Designing a minibinder against a CoA-binding domain

A surface that mixes nonpolar patches, exposed loop backbone and charges of both signs poses a chemical problem: a binder must displace water without stranding the polar groups it covers. The site considered here belongs to a CoA-binding domain-containing protein from Erysipelotrichales. All structures and binding outcomes below are computed predictions, not laboratory measurements.

Target sequence: MKSIDILRDFKNFAVLGATIDEEKYGFKIVQRLCEIGKTVYPISPKYEEVNSLKAYKSLLAIERPIDVVVFVINKKFASQYIAEMRELGIGFAWMQPGTYDDNLINDIQSLGITPIKDCVLIVSKEL

Starting binder, a helical protein of 80 residues: QAEFDFEEEEELLSKRTPEEDVEEYFNMTAEIIFEDEDEKLIKKLRKKAREILKEEFPKNYKKAIKLLFKVLRDVIEESN

A model of the two together, with the target as the first chain:
Amino acid sequence: MKSIDILRDFKNFAVLGATIDEEKYGFKIVQRLCEIGKTVYPISPKYEEVNSLKAYKSLLAIERPIDVVVFVINKKFASQYIAEMRELGIGFAWMQPGTYDDNLINDIQSLGITPIKDCVLIVSKEL
Amino acid sequence: QAEFDFEEEEELLSKRTPEEDVEEYFNMTAEIIFEDEDEKLIKKLRKKAREILKEEFPKNYKKAIKLLFKVLRDVIEESN
């Protein structure tokens, strides 16, 4: 599937690396997904709310359907969330610029998860 | 294993991406990779990227993209 198909066709997005700092991409991604009408679950170990949305400490804590997990975190923190994706049966990992290397992509694919290497802010302009 | 060689990203950006999107890709990449560095490094990288794009884009856009990712590779290598 192309990146644009993922953004167009799915409704429920979790965002790893969500933050209240409006100058950072973890905020901008949450905001943009809300602007295009998605249901957004910010994931933060630190904040209780992001962009006026309840934030969660893990994917397991959401207890609602998740179609796509968007990675806005350094790859060194990715493994626990990939494990949660497998447990929950979430099929798509959207990897923002700078969030991956070949080893991480191979790990994601080995678990039956489809990695999407693109940028929400860029692709969403074409919706 | 090369941790960040960026060959795939360079090819992707070279095929479809206007100047502002190239700059945004660079800025996101730098913010994520160097999240533990102080804000001065991030601001310096963003300024360097803008300088490269203003000088080389659009006439030499493939060169500009390669120079941007070379900046990232050089900083990563200096940190090792």

Each variant is made from the best design so far and compared with it. Substitutions are always in the binder and are carried forward only where stated.

1. With p.Glu9Ile, in helix 1, the design is a poorer predicted binder. Glu9 lies against target Tyr100 and hydrogen-bonds to it, whereas isoleucine cannot form that bond and finds no lasting contact. The salt bridge from binder Glu3 to target Lys75 also disappears.

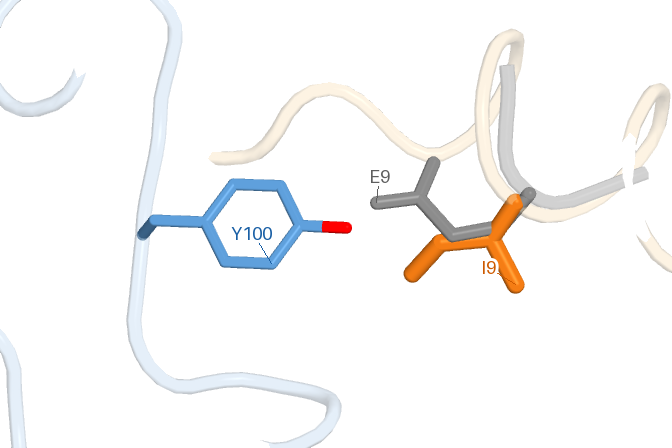
The p.Glu9Ile site, with the old side chain in gray, the new one in orange and target Tyr100 in blue. Dashes in these pictures mark polar contacts in a single prediction; the text follows the consensus of the predictions, so the two can differ.

2. At the same position, p.Glu9Asn is expected to reduce affinity. Asparagine only grazes target Tyr100, and binder Phe4 leaves target Lys75. Polarity alone seems insufficient: both replacements suggest a need for glutamate's reach, its charge or both.

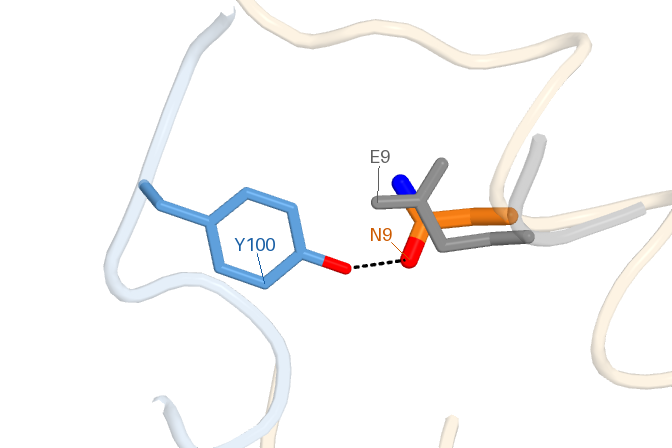
Binder p.Glu9Asn beside target Tyr100.

3. The modelled interaction gets weaker with p.Glu31Tyr, in helix 2. Glu31 rests against target Lys24 and Tyr25 and hydrogen-bonds to the latter's backbone. The new ring keeps only the packing against target Tyr25, which binder Glu24 and Asn27 now lose. Aromatic surface apparently cannot make up for the carboxylate's bond.

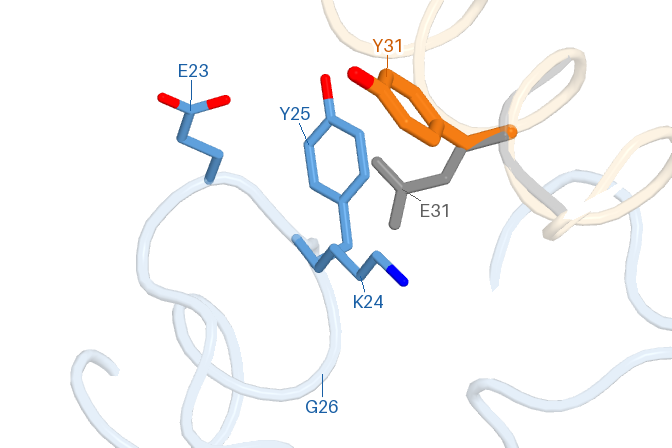
Binder p.Glu31Tyr with target Glu23, Lys24, Tyr25 and Gly26.

4. Next along helix 2, p.Ile32Thr is predicted to diminish binding. Ile32 covers target Val72, Gly98 and Thr99, while its backbone bonds to Asn74. Threonine adds a hydrogen bond to the backbone of target Pro97 but gives up Val72. Because polar groups must shed water to pair up, the new bond may be worth less than the lost nonpolar contact.

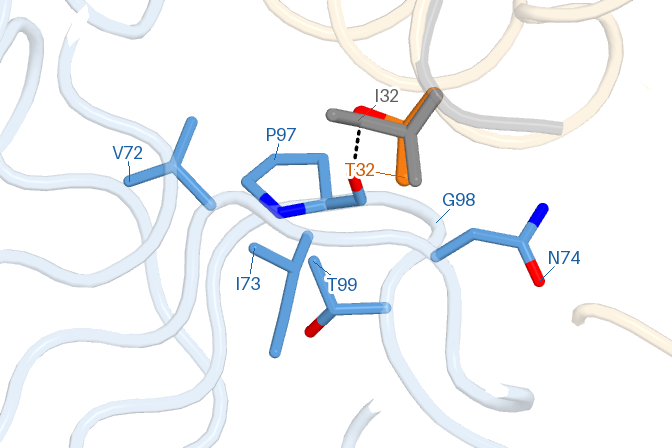
Binder p.Ile32Thr among target Val72, Asn74, Pro97, Gly98 and Thr99.

5. The neighboring substitution p.Ile33Tyr yields a poorer predicted binder. Ile33 sits against target Gly98; tyrosine loses this contact and shows a backbone hydrogen bond to target Asn74. Binder Phe4 also leaves target Lys75, and binder Glu9 loses its bond to target Tyr100, so the larger ring may disturb how the binder seats.

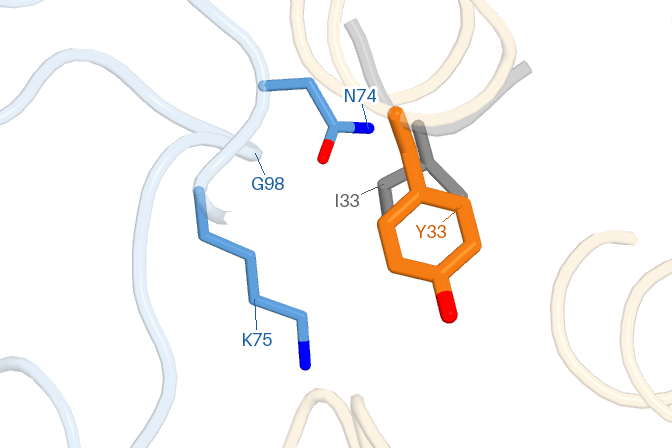
Binder p.Ile33Tyr with target Asn74, Lys75 and Gly98.

6. Earlier in helix 2, p.Glu24Ile is expected to enhance affinity. Glu24 lies against target Tyr25 and Leu121, while isoleucine only brushes these and target Cys119 and Lys125. Binder Met28 gains contact with target Ile29, and binder Glu8 stops packing against target Lys117. The benefit may come from removing a charge beside a nonpolar patch, since the new side chain packs no more closely. Ile24 is carried forward.

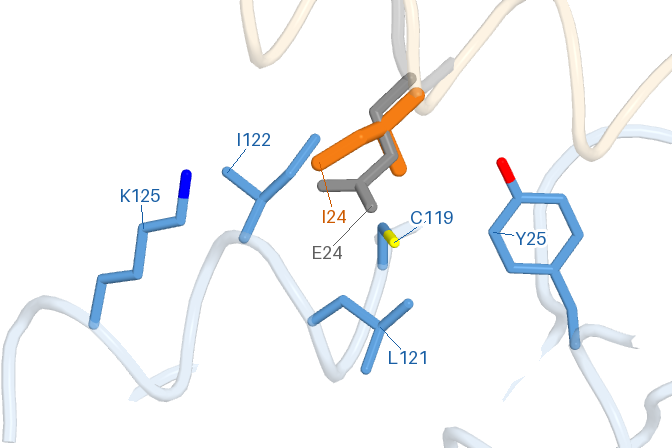
Binder p.Glu24Ile with target Tyr25, Cys119, Leu121, Ile122 and Lys125.

7. With p.Tyr25Trp, also in helix 2, the modelled interaction gets stronger. The binder's tyrosine contacts target Pro97 and Ile122. Tryptophan keeps both and extends to target Asp118, so its broader ring plausibly covers more surface. Trp25 is kept.

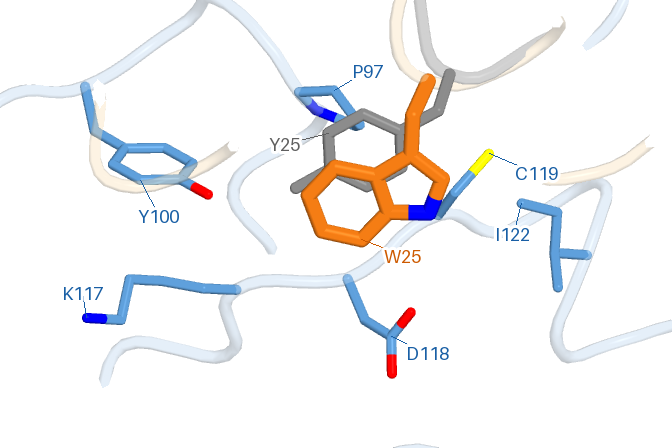
Binder p.Tyr25Trp near target Pro97, Asp118 and Ile122.

8. The combination p.Glu8Leu + p.Asp21Gly + p.Glu39Asp is a far poorer predicted binder. In helix 1, Leu8 reaches target Tyr100, where Glu8 had no steady partner. In helix 3, the previously unengaged position 39 now pairs with target Lys24 but approaches the like charge of target Asp21. In helix 2, Gly21 loses the salt bridge to target Lys125 and most contact with Ile122, and binder Trp25 and Met28 lose some packing too. Glycine also tends to destabilize helices, making it a reasonable suspect, but no substitution is isolated here.

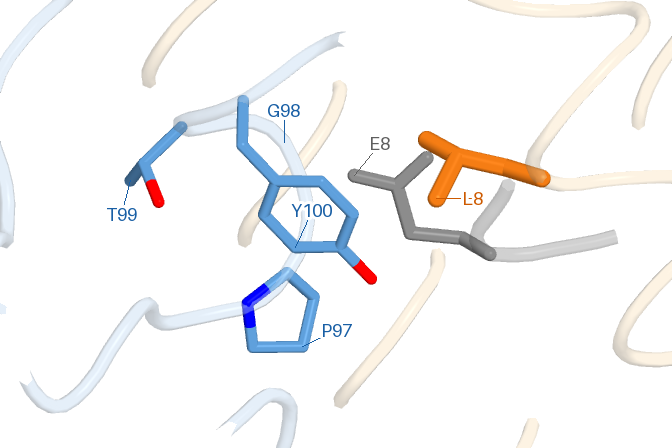
Binder p.Glu8Leu beside target Pro97, Gly98, Thr99 and Tyr100.

9. In the loop after helix 2, p.Glu35Val leaves predicted binding about the same. Both side chains lean on target Asn74, suggesting that this contact does not require a charge. Glu35 stays.

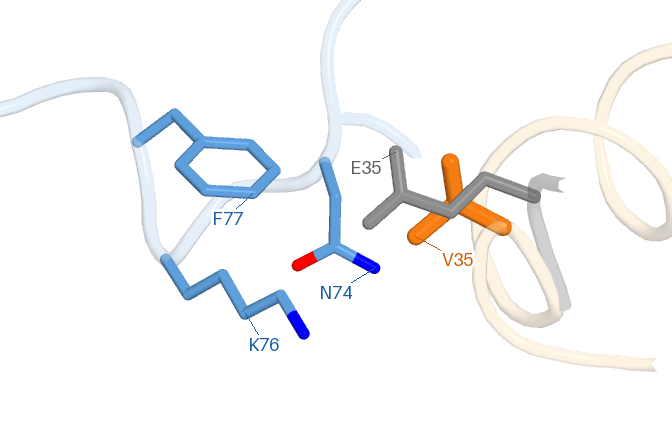
Binder p.Glu35Val with target Asn74, Lys76 and Phe77.

10. Together, p.Met28Ser + p.Glu31Leu + p.Ile32Tyr are expected to reduce affinity greatly. The original helix 2 residues span the site from target Tyr25 across Pro97 to Val72. The variant cannot be placed reliably on the target, so its contacts are unknown. Lost nonpolar surface, a lost hydrogen bond and crowding by tyrosine could each contribute.

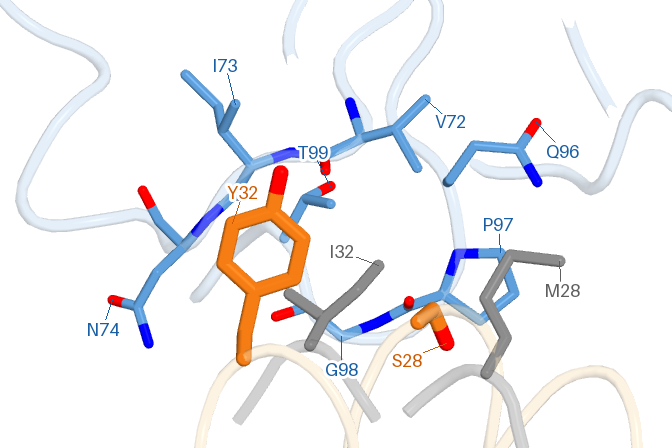
Binder p.Ile32Tyr and p.Met28Ser laid onto the earlier design's pose, near target Val72, Asn74, Gln96, Pro97 and Thr99.

11. On its own, p.Met28Val makes little difference to the modelled interaction. Methionine reaches target Tyr25, Ile29, Gln96, Pro97, Cys119 and Leu121. Valine retains only Tyr25 and Pro97, and binder Ile33 loses a backbone bond to target Asn74. The remaining nonpolar contacts may suffice, but Met28 stays.

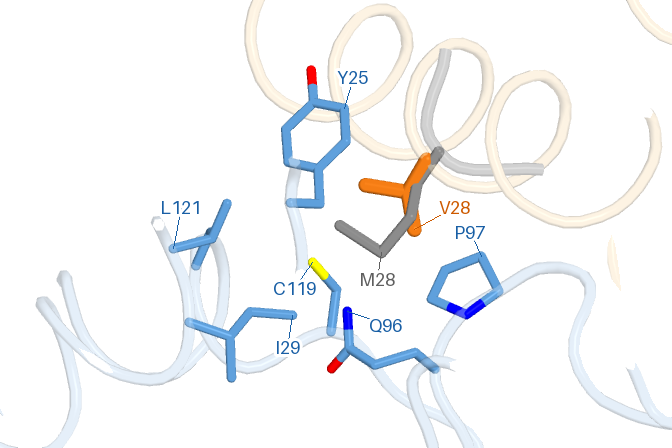
Binder p.Met28Val among target Tyr25, Ile29, Gln96, Pro97, Cys119 and Leu121.

12. In helix 1, p.Glu7Arg leaves expected affinity essentially unchanged. Glu7 has no steady partner, whereas arginine lies against target Tyr100 and forms a salt bridge with target Asp102. Exposed ion pairs compete with water, which may explain the lack of gain. The substitution is not kept.

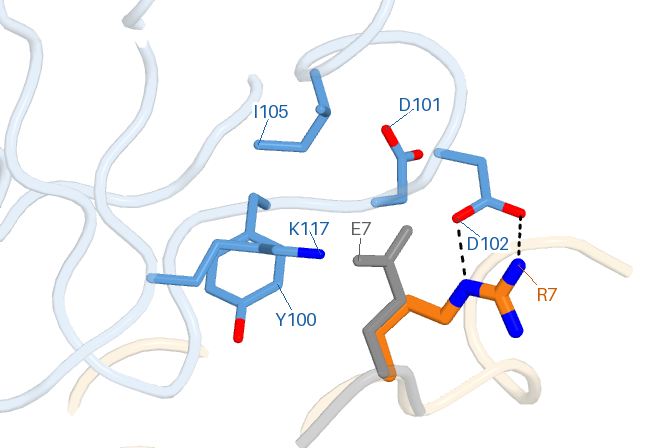
Binder p.Glu7Arg near target Tyr100, Asp101 and Asp102.

13. The set p.Leu12Lys + p.Thr29Ala + p.Tyr61Lys is predicted to boost binding. In helix 1, Lys12 replaces an unengaged leucine, pairing with target Asp118 and bonding to the backbone of target Lys117. In helix 2, Ala29 touches target Pro97 where threonine touched Gly98. Position 61, in helix 4, has no steady target contact either way. Binder Phe4 gains target Tyr100, while binder Trp25 loses target Asp118 and Ile122, and binder Ile32 loses target Gly98. Lys12 offers an attractive explanation, but its effect is not isolated. All three substitutions are carried forward.

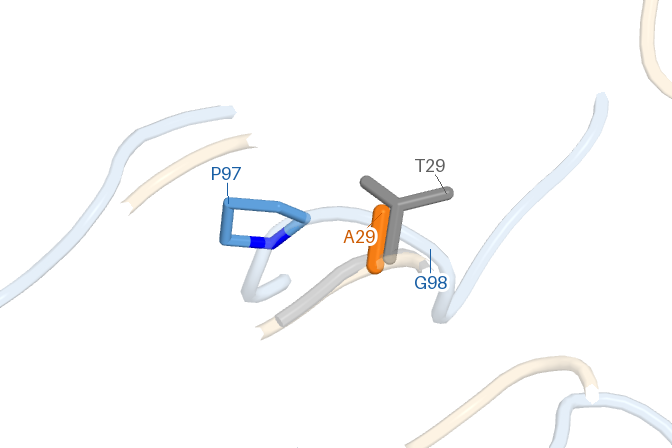
Binder p.Thr29Ala beside target Pro97 and Gly98.

14. With p.Asp21Phe, in helix 2, the modelled interaction gets much weaker. Phenylalanine preserves contact with target Ile122 but cannot form the salt bridge to target Lys125. Farther away, binder Phe4 leaves target Lys75 and Tyr100. This result, like variant 8, suggests that the carboxylate at position 21 matters.

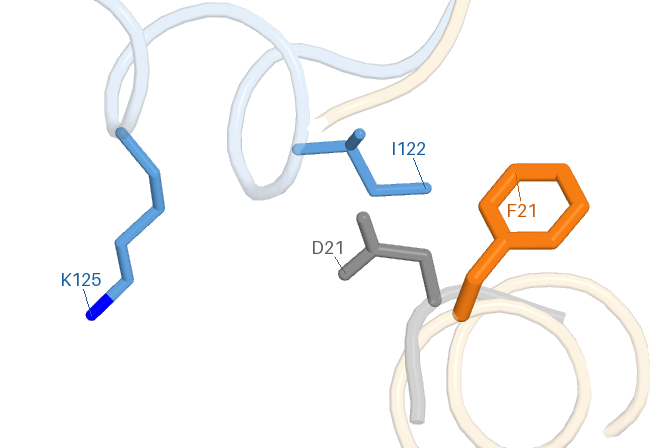
Binder p.Asp21Phe with target Ile122 and Lys125.

15. Combining p.Glu3Thr + p.Glu8Asp + p.Leu53Ala gives a poorer predicted binder. In the best design so far, Glu3 in the opening loop pairs with target Lys75, and Glu8 with target Lys117. Both bridges vanish: Thr3 merely skims target Asp101, and the shorter Asp8 scarcely reaches Lys117. Position 53 has no steady target contact, though alanine could alter helix 3 packing. The lost bridges are a plausible but unproven cause.

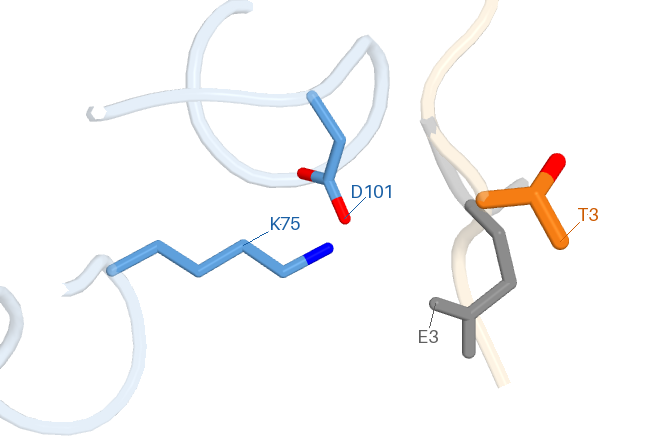
Binder p.Glu3Thr with target Lys75 and Asp101.

16. Repeated on the updated design, p.Met28Val is again about neutral for predicted binding. As before, methionine's broad contacts shrink to target Tyr25 and Pro97, showing that a wide footprint need not make a residue irreplaceable. Met28 remains.

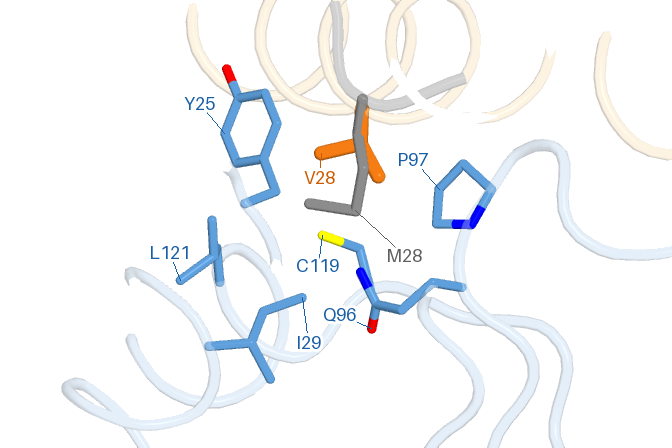
Binder p.Met28Val with target Tyr25, Ile29, Gln96, Pro97, Cys119 and Leu121.

17. At the end of helix 2, p.Ile33Val is predicted to diminish binding. Both residues contact target Gly98 and bond through their backbone to target Asn74, so local contacts do not explain the result. Elsewhere, binder Phe4 loses target Tyr100 and binder Trp25 regains target Ile122. As with tyrosine here, a change of size may shift the binder's seating.

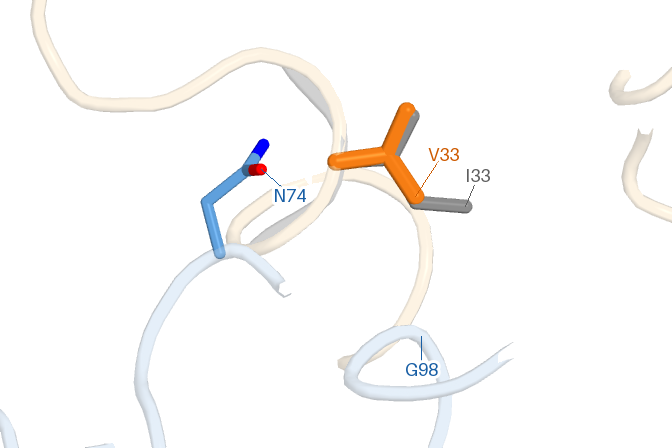
Binder p.Ile33Val beside target Asn74 and Gly98.

The best design overall is variant 13, which carries p.Leu12Lys + p.Glu24Ile + p.Tyr25Trp + p.Thr29Ala + p.Tyr61Lys. It is a far better predicted binder than the starting design, and its interface is modelled with confidence.

Final sequence: QAEFDFEEEEEKLSKRTPEEDVEIWFNMAAEIIFEDEDEKLIKKLRKKAREILKEEFPKNKKKAIKLLFKVLRDVIEESN

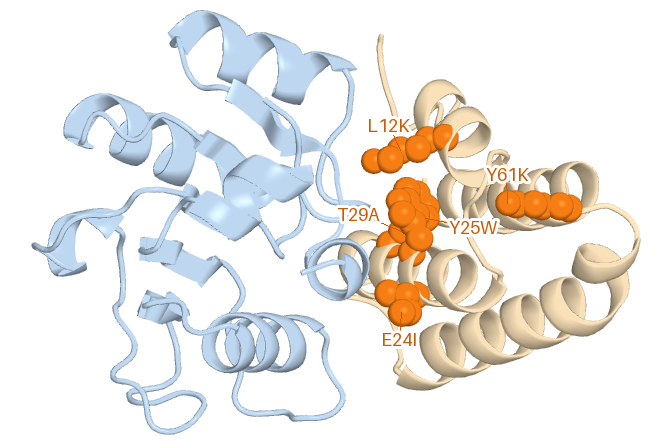
The final complex, with the target in pale blue, the binder in pale orange and side chains that differ from the start as orange spheres.

The predictions favor a binder whose helix 2 presents a nonpolar face: isoleucine at 24 beside target Leu121 and Ile122, tryptophan at 25 over target Pro97, and isoleucines at 32 and 33 against target Val72 and Gly98, respectively. Binder position 28 accepts methionine or valine, and positions 7 and 35 tolerate the changes tried.

Around that face, they favor well-placed acidic side chains: binder Asp21 for target Lys125, Glu9 for target Tyr100 and Glu31 for the backbone of target Tyr25. Lysine at binder position 12, alanine at 29 and glutamates at 3 and 8 also look suitable, though the evidence comes only from combined substitutions. The changes to avoid, by these predictions, are removing the carboxylates at 9, 21 or 31, putting polar threonine at 32, and exchanging Ile33 for bulkier tyrosine or smaller valine.